# Designing a nanobody against ribonuclease VapC

The target is bacterial ribonuclease VapC: MIFVDTSVFMYAVGREHPLRQSARDFLEHSVEARSRLVTSAEVLQELLHAYIPADRITTLDAALTLARSLTEVWSVEEADVVHARTLADRHRALGARDLIHLACCQRRGVTEIKTFDRALASAFG

The starting nanobody, numbered sequentially along its chain: QVQLVESGGGLVQAGGSLRLSCAASGFTYGIPDLAWFRRAPGKEREFVAYIFDILGLYEYTDSVKGRFTISRDHAKNTVSLQMNSLRPEDTAVYYCAKAKYGNRDRYEYWGQGTRVTVSA

In silico complex, binder last:
């Protein structure tokens, strides 16, 4: 299982960008290799947060469709948030959302992530 | 609730053509990914073709490459399988299927199938 973070979906559906092809290549390879992809409701919330204030509803719908078609989407539970709080003591470079991603993955035994955030990637080891 | 319905099967002579269609309901914002499978008499179900529209992905099993084309029919809002140069070995019940969460090892949604018979 590979956890897919918000930036992957945003680059895959977004405007031309050097990372757009990298994001699309990862998703394409995952489909061809039959990799099991997962994400969380926190990632979907980040997509809403990014696109709704900018009135980019067509782009938001494309990102949500891509995520919901390719990944199993986890609920975020109170225990994930509590675990993220304990992780903050060991991962001082991570923001709260990244701590929630790490916590969700640790509590579910997922050790692989696709992200363009170097700090988050390093936290998976 | 996801439902998949195939149509377009029938009897055709070898060398002929058929176009199968798969209509789906219960998907929000359409169906970006869909596969065709077939089951010949006395055999296990086998993969035929795959489309993932958003990613522009198209795959075919070797025995149908160059003869079958999977596509999205935007006018009918369906996924189709155009089958040309049909052979008796293509005789099967054809199913459209949707993988659970993009996991192509676990197809969760299946149609009832449409029968294709290719006579010598």
């Amino acid at each position: 299982m590979i956890f897919v973070d918000t930036s992957v979906f945003m680059y895959a559906v977004g405007r031309e960008h050097p990372l757009r092809q990298s994001a699309r290549d990862f998703l394409e390879h995952s489909v061809e290799a039959r990799s099991r992809l997962v994400t969380s409701a926190e990632v979907l919330q980040e997509l809403l947060h990014a696109y709704i204030p900018a009135d980019r509803i067509t782009t938001l719908d494309a990102a949500l469709t891509l995520a919901r078609s390719l990944t199993e989407v986890w609920s975020v539970e109170e225990a994930d948030v509590v675990h993220a709080r304990t992780l903050a003591d060991r991962h001082r470079a991570l923001g709260a959302r990244d701590l929630i991603h790490l916590a969700c993955c640790q509590r579910r035994g997922v050790t692989e992530i696709k992200t363009f955030d170097r700090a988050l990637a390093s936290a998976f080891g | 609730q996801v439902q998949l319905v195939e149509s377009g099967g029938g009897l055709v002579q070898a060398g002929g053509s058929l176009r199968l269609s798969c209509a789906a309901s219960g998907f929000t914002y359409g169906i970006p990914d869909l596969a065709w499978f077939r089951r010949a008499p006395g055999k296990e179900r086998e993969f035929v073709a795959y489309i993932f529209d958003i990613l522009g992905l198209y795959e075919y099993t070797d025995s149908v490459k160059g003869r079958f084309t999977i596509s999205r029919d935007h006018a009918k809002n369906t996924v189709s399988l155009q089958m040309n140069s049909l052979r008796p070995e293509d005789t099967a019940v054809y199913y459209c299927a949707k993988a659970k969460y993009g996991n192509r090892d676990r197809y969760e949604y299946w149609g009832q199938g449409t029968r294709v018979t290719v006579s010598a």

All structures and binding outcomes here are computed, not measured.

## Mutant 1

Q: What do T28Y, G102Q and R104A do to the starting nanobody?

A: Predicted affinity is essentially unchanged, so the start remains the current lead. The start has no reliably modelled binding position. In the mutant, Q102 rests against target V31 and L70 and forms a backbone-to-backbone hydrogen bond with target S69, while Y28 and A104 make no lasting contact.

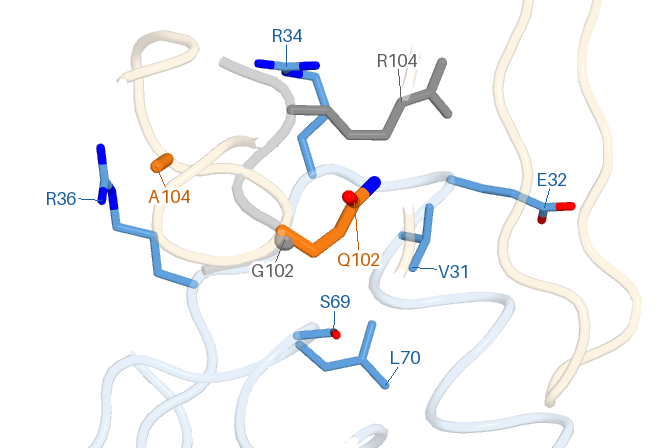
G102Q and R104A near target V31, R34, S69 and L70, with old side chains gray, new ones orange and target residues blue. Each close-up shows one of several predicted models, with close polar atoms joined by dashes; the text counts only contacts that most of the models share.

## Mutant 2

Q: How does the start respond to P32I, L55V and R104K?

A: Predicted binding is weaker. Neither design can be placed reliably on the target, so contacts offer no explanation.

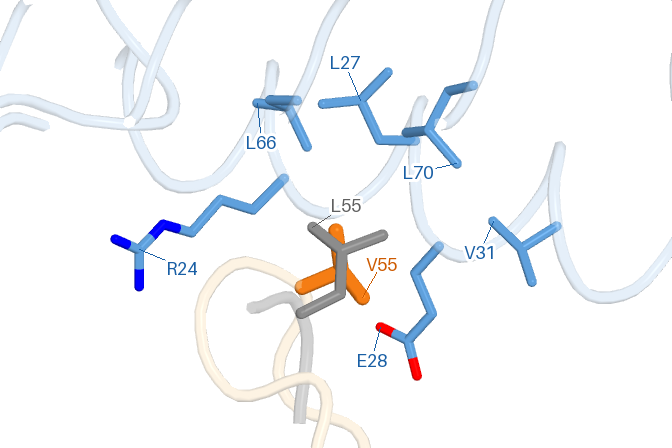
L55V with target R24, L27, E28 and V31.

## Mutant 3

Q: What if Y29K alone puts a positive charge in CDR1?

A: Predicted affinity decreases. Position 29 may prefer a ring to a charge, but the binding position remains uncertain.

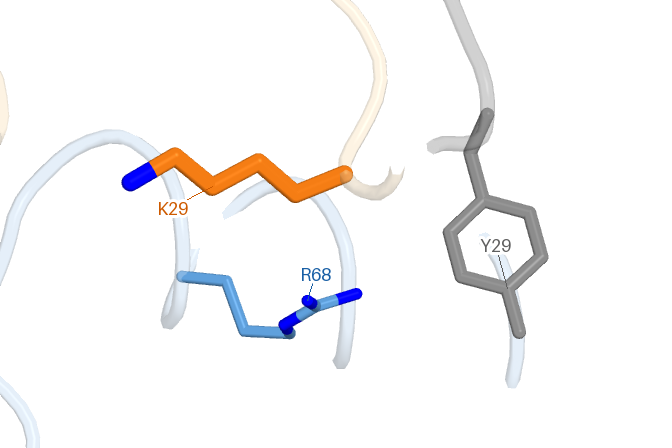
Y29K beside target R68, with the old binder laid onto the new pose.

## Mutant 4

Q: What follows from the polar mutations L55N, L57N and Y101K?

A: The mutant is predicted to bind more weakly. Losing hydrophobic surface could be the cause, though there is no dependable complex to check.

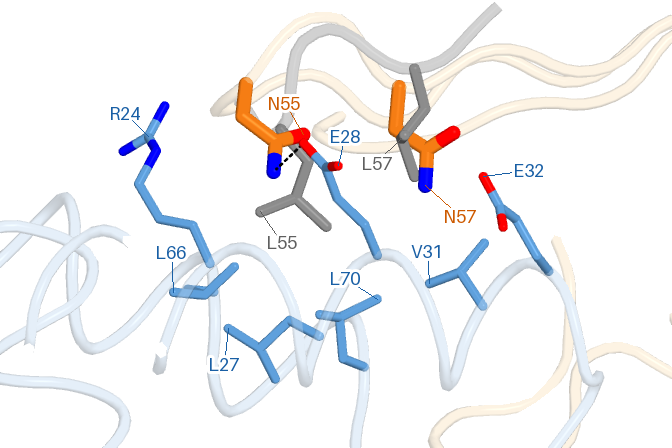
L55N and L57N with target R24, L27, E28, V31 and E32.

## Mutant 5

Q: How do Y29F, I31V and G102A fare together?

A: Predicted affinity increases greatly, and this mutant becomes the current lead. In a now well-defined complex, F29 lies against target D61, L64 and R68, and its backbone hydrogen-bonds to T65 on the same helix. Binder V31 has no consistent partner. A102 pairs its backbone with that of target S69, as Q102 did in mutant 1. No single mutation can be credited.

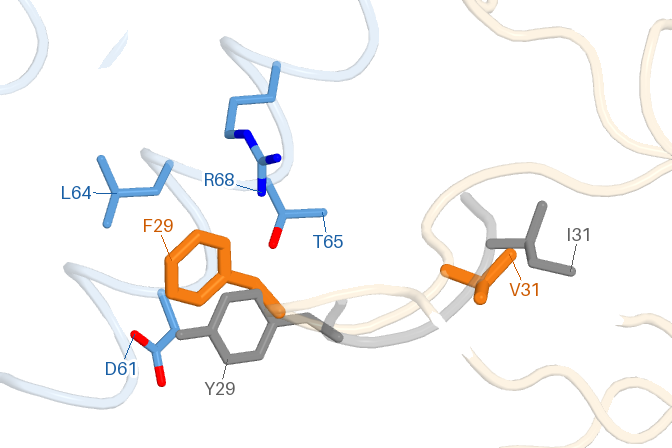
Y29F and I31V with target D61, L64, T65 and R68.

## Mutant 6

Q: What happens when the current lead takes F29Y, D33S and D105T?

A: Predicted binding is much weaker. Y29 loses the contact with target D61 and the bond to T65, and S33 loses a faint touch on target S69. T105 still meets target R34 but, being neutral, cannot keep the salt bridge. Any of these losses may contribute.

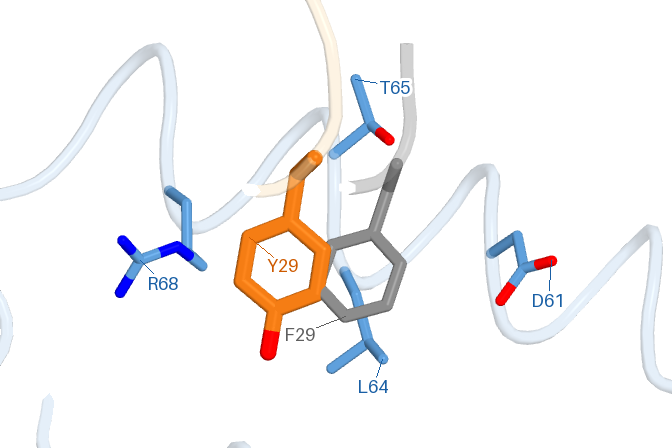
F29Y with target D61, L64, T65 and R68.

## Mutant 7

Q: What is the effect of F52V, Y101Q and R104K?

A: Predicted affinity decreases sharply. F52 covers target L66, S69 and L70, whereas the smaller valine reaches only L70. K104 lacks the salt bridge from R104 to target E72. Both Q101 and K104 gain hydrogen bonds to the target backbone, but binder N103 loses its own, so new bonds need not mean a net gain.

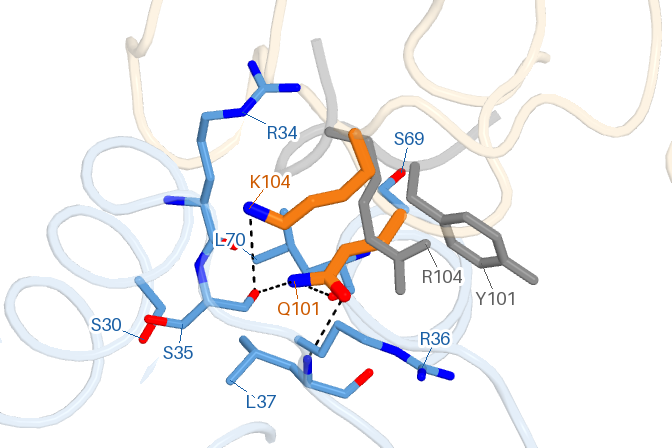
Y101Q and R104K with target R34, S35, R36, L37 and L70.

## Mutant 8

Q: And the combination of F29Y, F52L and Y101V?

A: Binding is predicted to be far weaker. L52 only grazes the target, Y29 loses target D61, and V101 exchanges target E72 for L70. Binder I54 also leaves target T65 and L66. Leucine is hydrophobic, but may be a poor substitute for a broad, flat ring at 52.

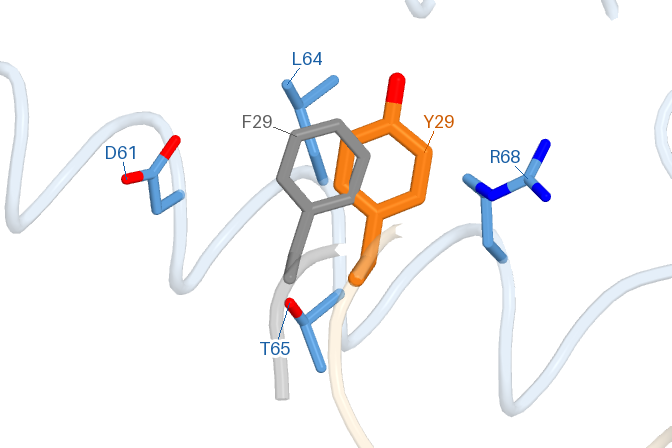
F29Y beside target D61, L64, T65 and R68.

## Mutant 9

Q: What does P32L do by itself?

A: Predicted affinity increases, making this the current lead. Proline only brushes target T65 and S69, while leucine settles against T65 and L66, probably because its longer nonpolar side chain reaches further. Other contacts shift too: binder I54 moves from target T65 and L66 to V13, L55 and L57 gain target R24 and E32 respectively, and F29 leaves target R68.

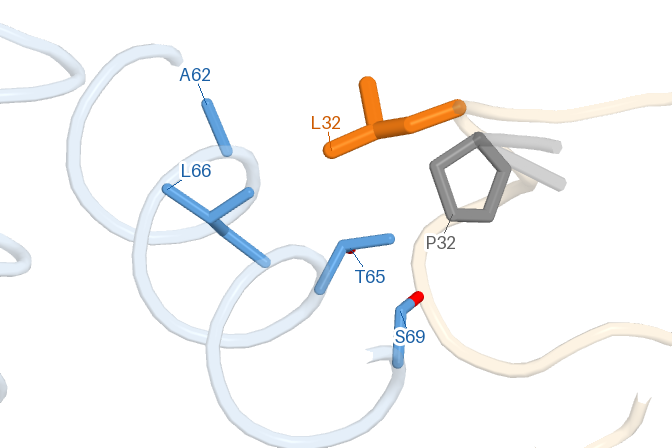
P32L with target A62, T65, L66 and S69.

## Mutant 10

Q: How do V31I, L32P and D105N compare with the current lead?

A: Predicted binding is weaker. P32 touches target T65 and S69 but misses L66, and the contacts gained elsewhere in mutant 9 disappear. Binder I31 makes no lasting contact and N105 stays on target R34, so the return to proline is the likeliest cause.

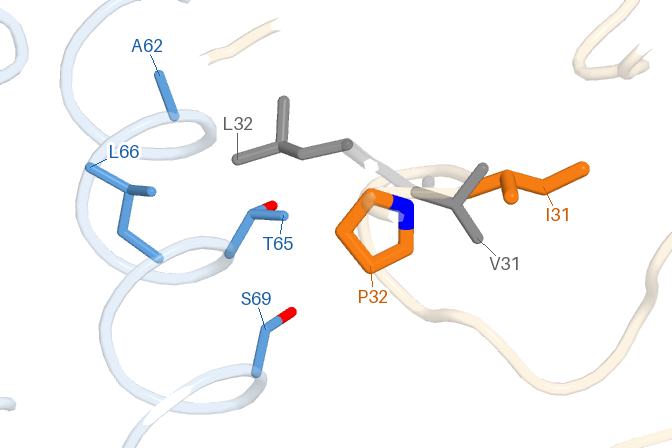
L32P and V31I with target A62, T65, L66 and S69.

## Mutant 11

Q: What comes of L32Q, Y50V and K98Q?

A: There is a large decrease in predicted affinity, and the binding position becomes uncertain. In the current lead, L32 meets target T65 and L66, Y50 meets target V31, and K98 skims target S69. A polar residue at 32 and a smaller one at 50 may remove hydrophobic support.

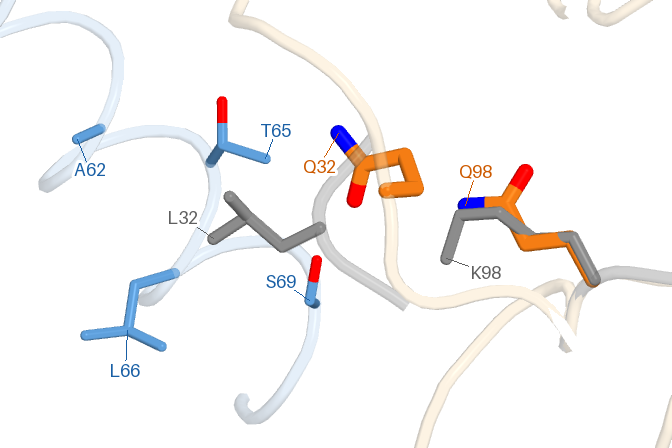
L32Q and K98Q near target T65, L66 and S69, with the mutant laid onto the earlier design's pose.

## Mutant 12

Q: Where do F29Y, N103T and E108D leave the design?

A: Predicted affinity decreases. N103 hydrogen-bonds to the backbone of target S35 and L70. The shorter threonine keeps only the S35 bond and leans on target S30 and V31, suggesting that the amide bridges this site better. However, Y29 again loses target D61, so the cause may be shared. Position 108 has no stable contact either way.

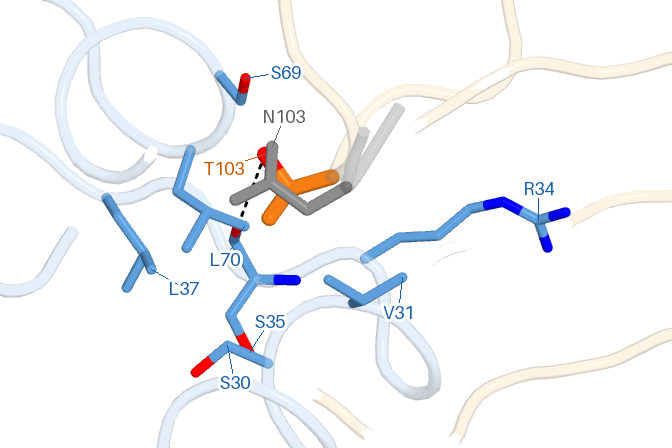
N103T with target S30, V31, S35 and L70.

## Mutant 13

Q: What about V31T, L32V and L55A?

A: Predicted binding is much weaker. V32 no longer reaches target L66, A55 loses target R24, and binder N103 loses its bonds to the target backbone. Binder position 31 stays marginal. Shortening both leucines plausibly loosens the fit.

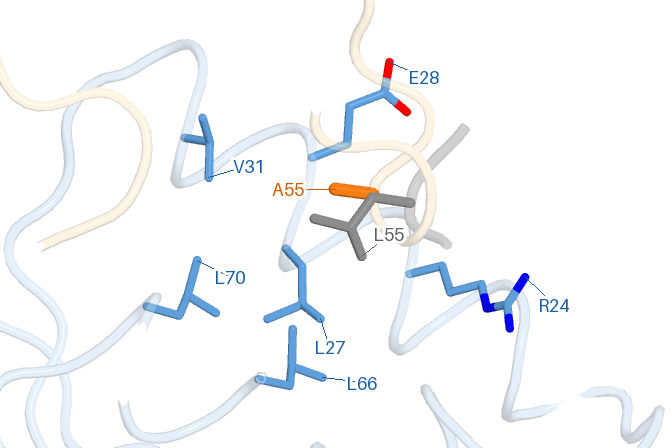
L55A with target R24, L27 and E28.

## Mutant 14

Q: How does the current lead respond to L57I, D105P and R106D?

A: Predicted binding is stronger, and this mutant becomes the current lead. I57 keeps target E28 and V31 but drops E32, P105 rests on target R34 as D105 did, and position 106 makes no consistent contact before or after. These contacts do not explain the gain.

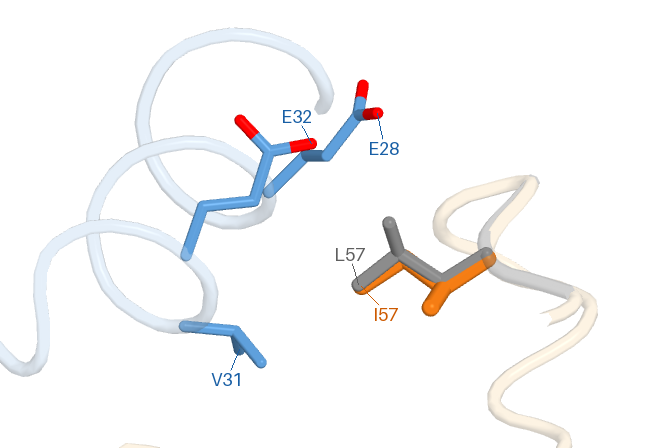
L57I with target E28, V31 and E32.

## Mutant 15

Q: What does the single mutation F52N do?

A: Predicted affinity decreases steeply. The ring lies on target L66 and L70, whereas asparagine holds neither, and binder L55 shifts from target E28 to L66. A small polar amide seems ill suited to covering two leucines.

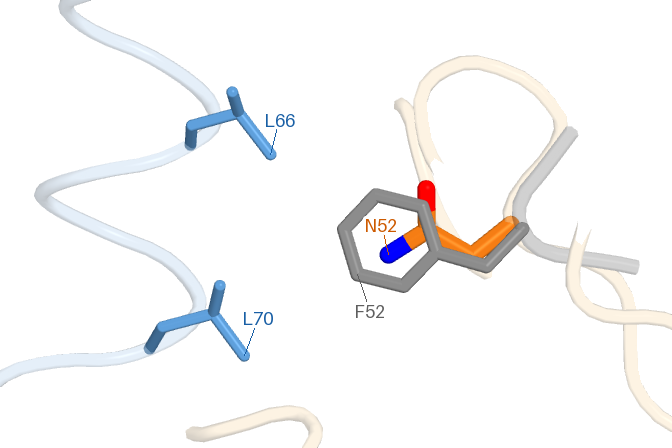
F52N with target L66 and L70.

## Mutant 16

Q: What if F52N comes with L32P and E108D?

A: Predicted binding is far weaker than for the current lead. N52 again has no partner, P32 loses target L66, and D108 stays uninvolved. Binder I54 and L55 both pick up target L66, apparently without making up the loss.

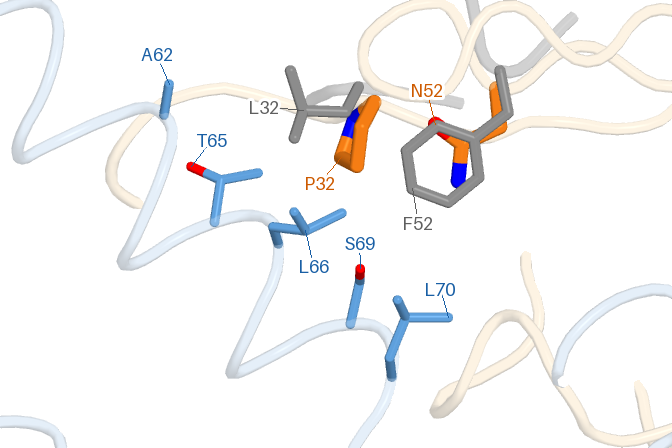
L32P and F52N with target T65, L66, S69 and L70.

## What the predictions favor

The best design is mutant 14, which carries Y29F, I31V, P32L, L57I, G102A, D105P and R106D. It has a confidently modelled interface and far stronger predicted binding than the start.

Its sequence: QVQLVESGGGLVQAGGSLRLSCAASGFTFGVLDLAWFRRAPGKEREFVAYIFDILGIYEYTDSVKGRFTISRDHAKNTVSLQMNSLRPEDTAVYYCAKAKYANRPDYEYWGQGTRVTVSA

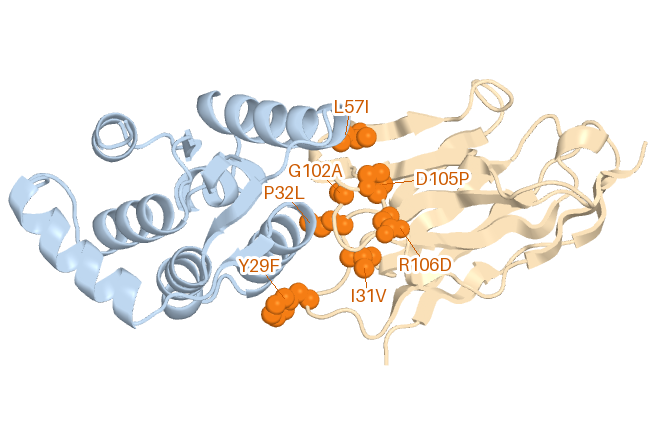
The final complex, with the target pale blue, the binder pale orange and side chains that differ from the start as orange spheres.

The predictions favor substantial hydrophobic side chains against the target's helices. Single mutations give the clearest evidence: phenylalanine at binder 52 covers target L66 and L70, and leucine at 32 reaches target T65 and L66. Around them, F29 meets target D61 and L64, I54 meets target V13, and L55 and I57 line the target helix from R24 to V31.

In CDR3, the favored design adds polar contacts, though none is tested alone. A102 pairs with the backbone of target S69, the N103 amide bridges the backbone of target S35 and L70, and R104 forms a salt bridge with target E72, which binder Y101 also touches.

The predictions argue against a smaller or polar residue at 52 and proline at 32. Less certainly, since other mutations accompany them, they also disfavor tyrosine at 29, valine or glutamine at 32, a shortened side chain at 55 and threonine at 103.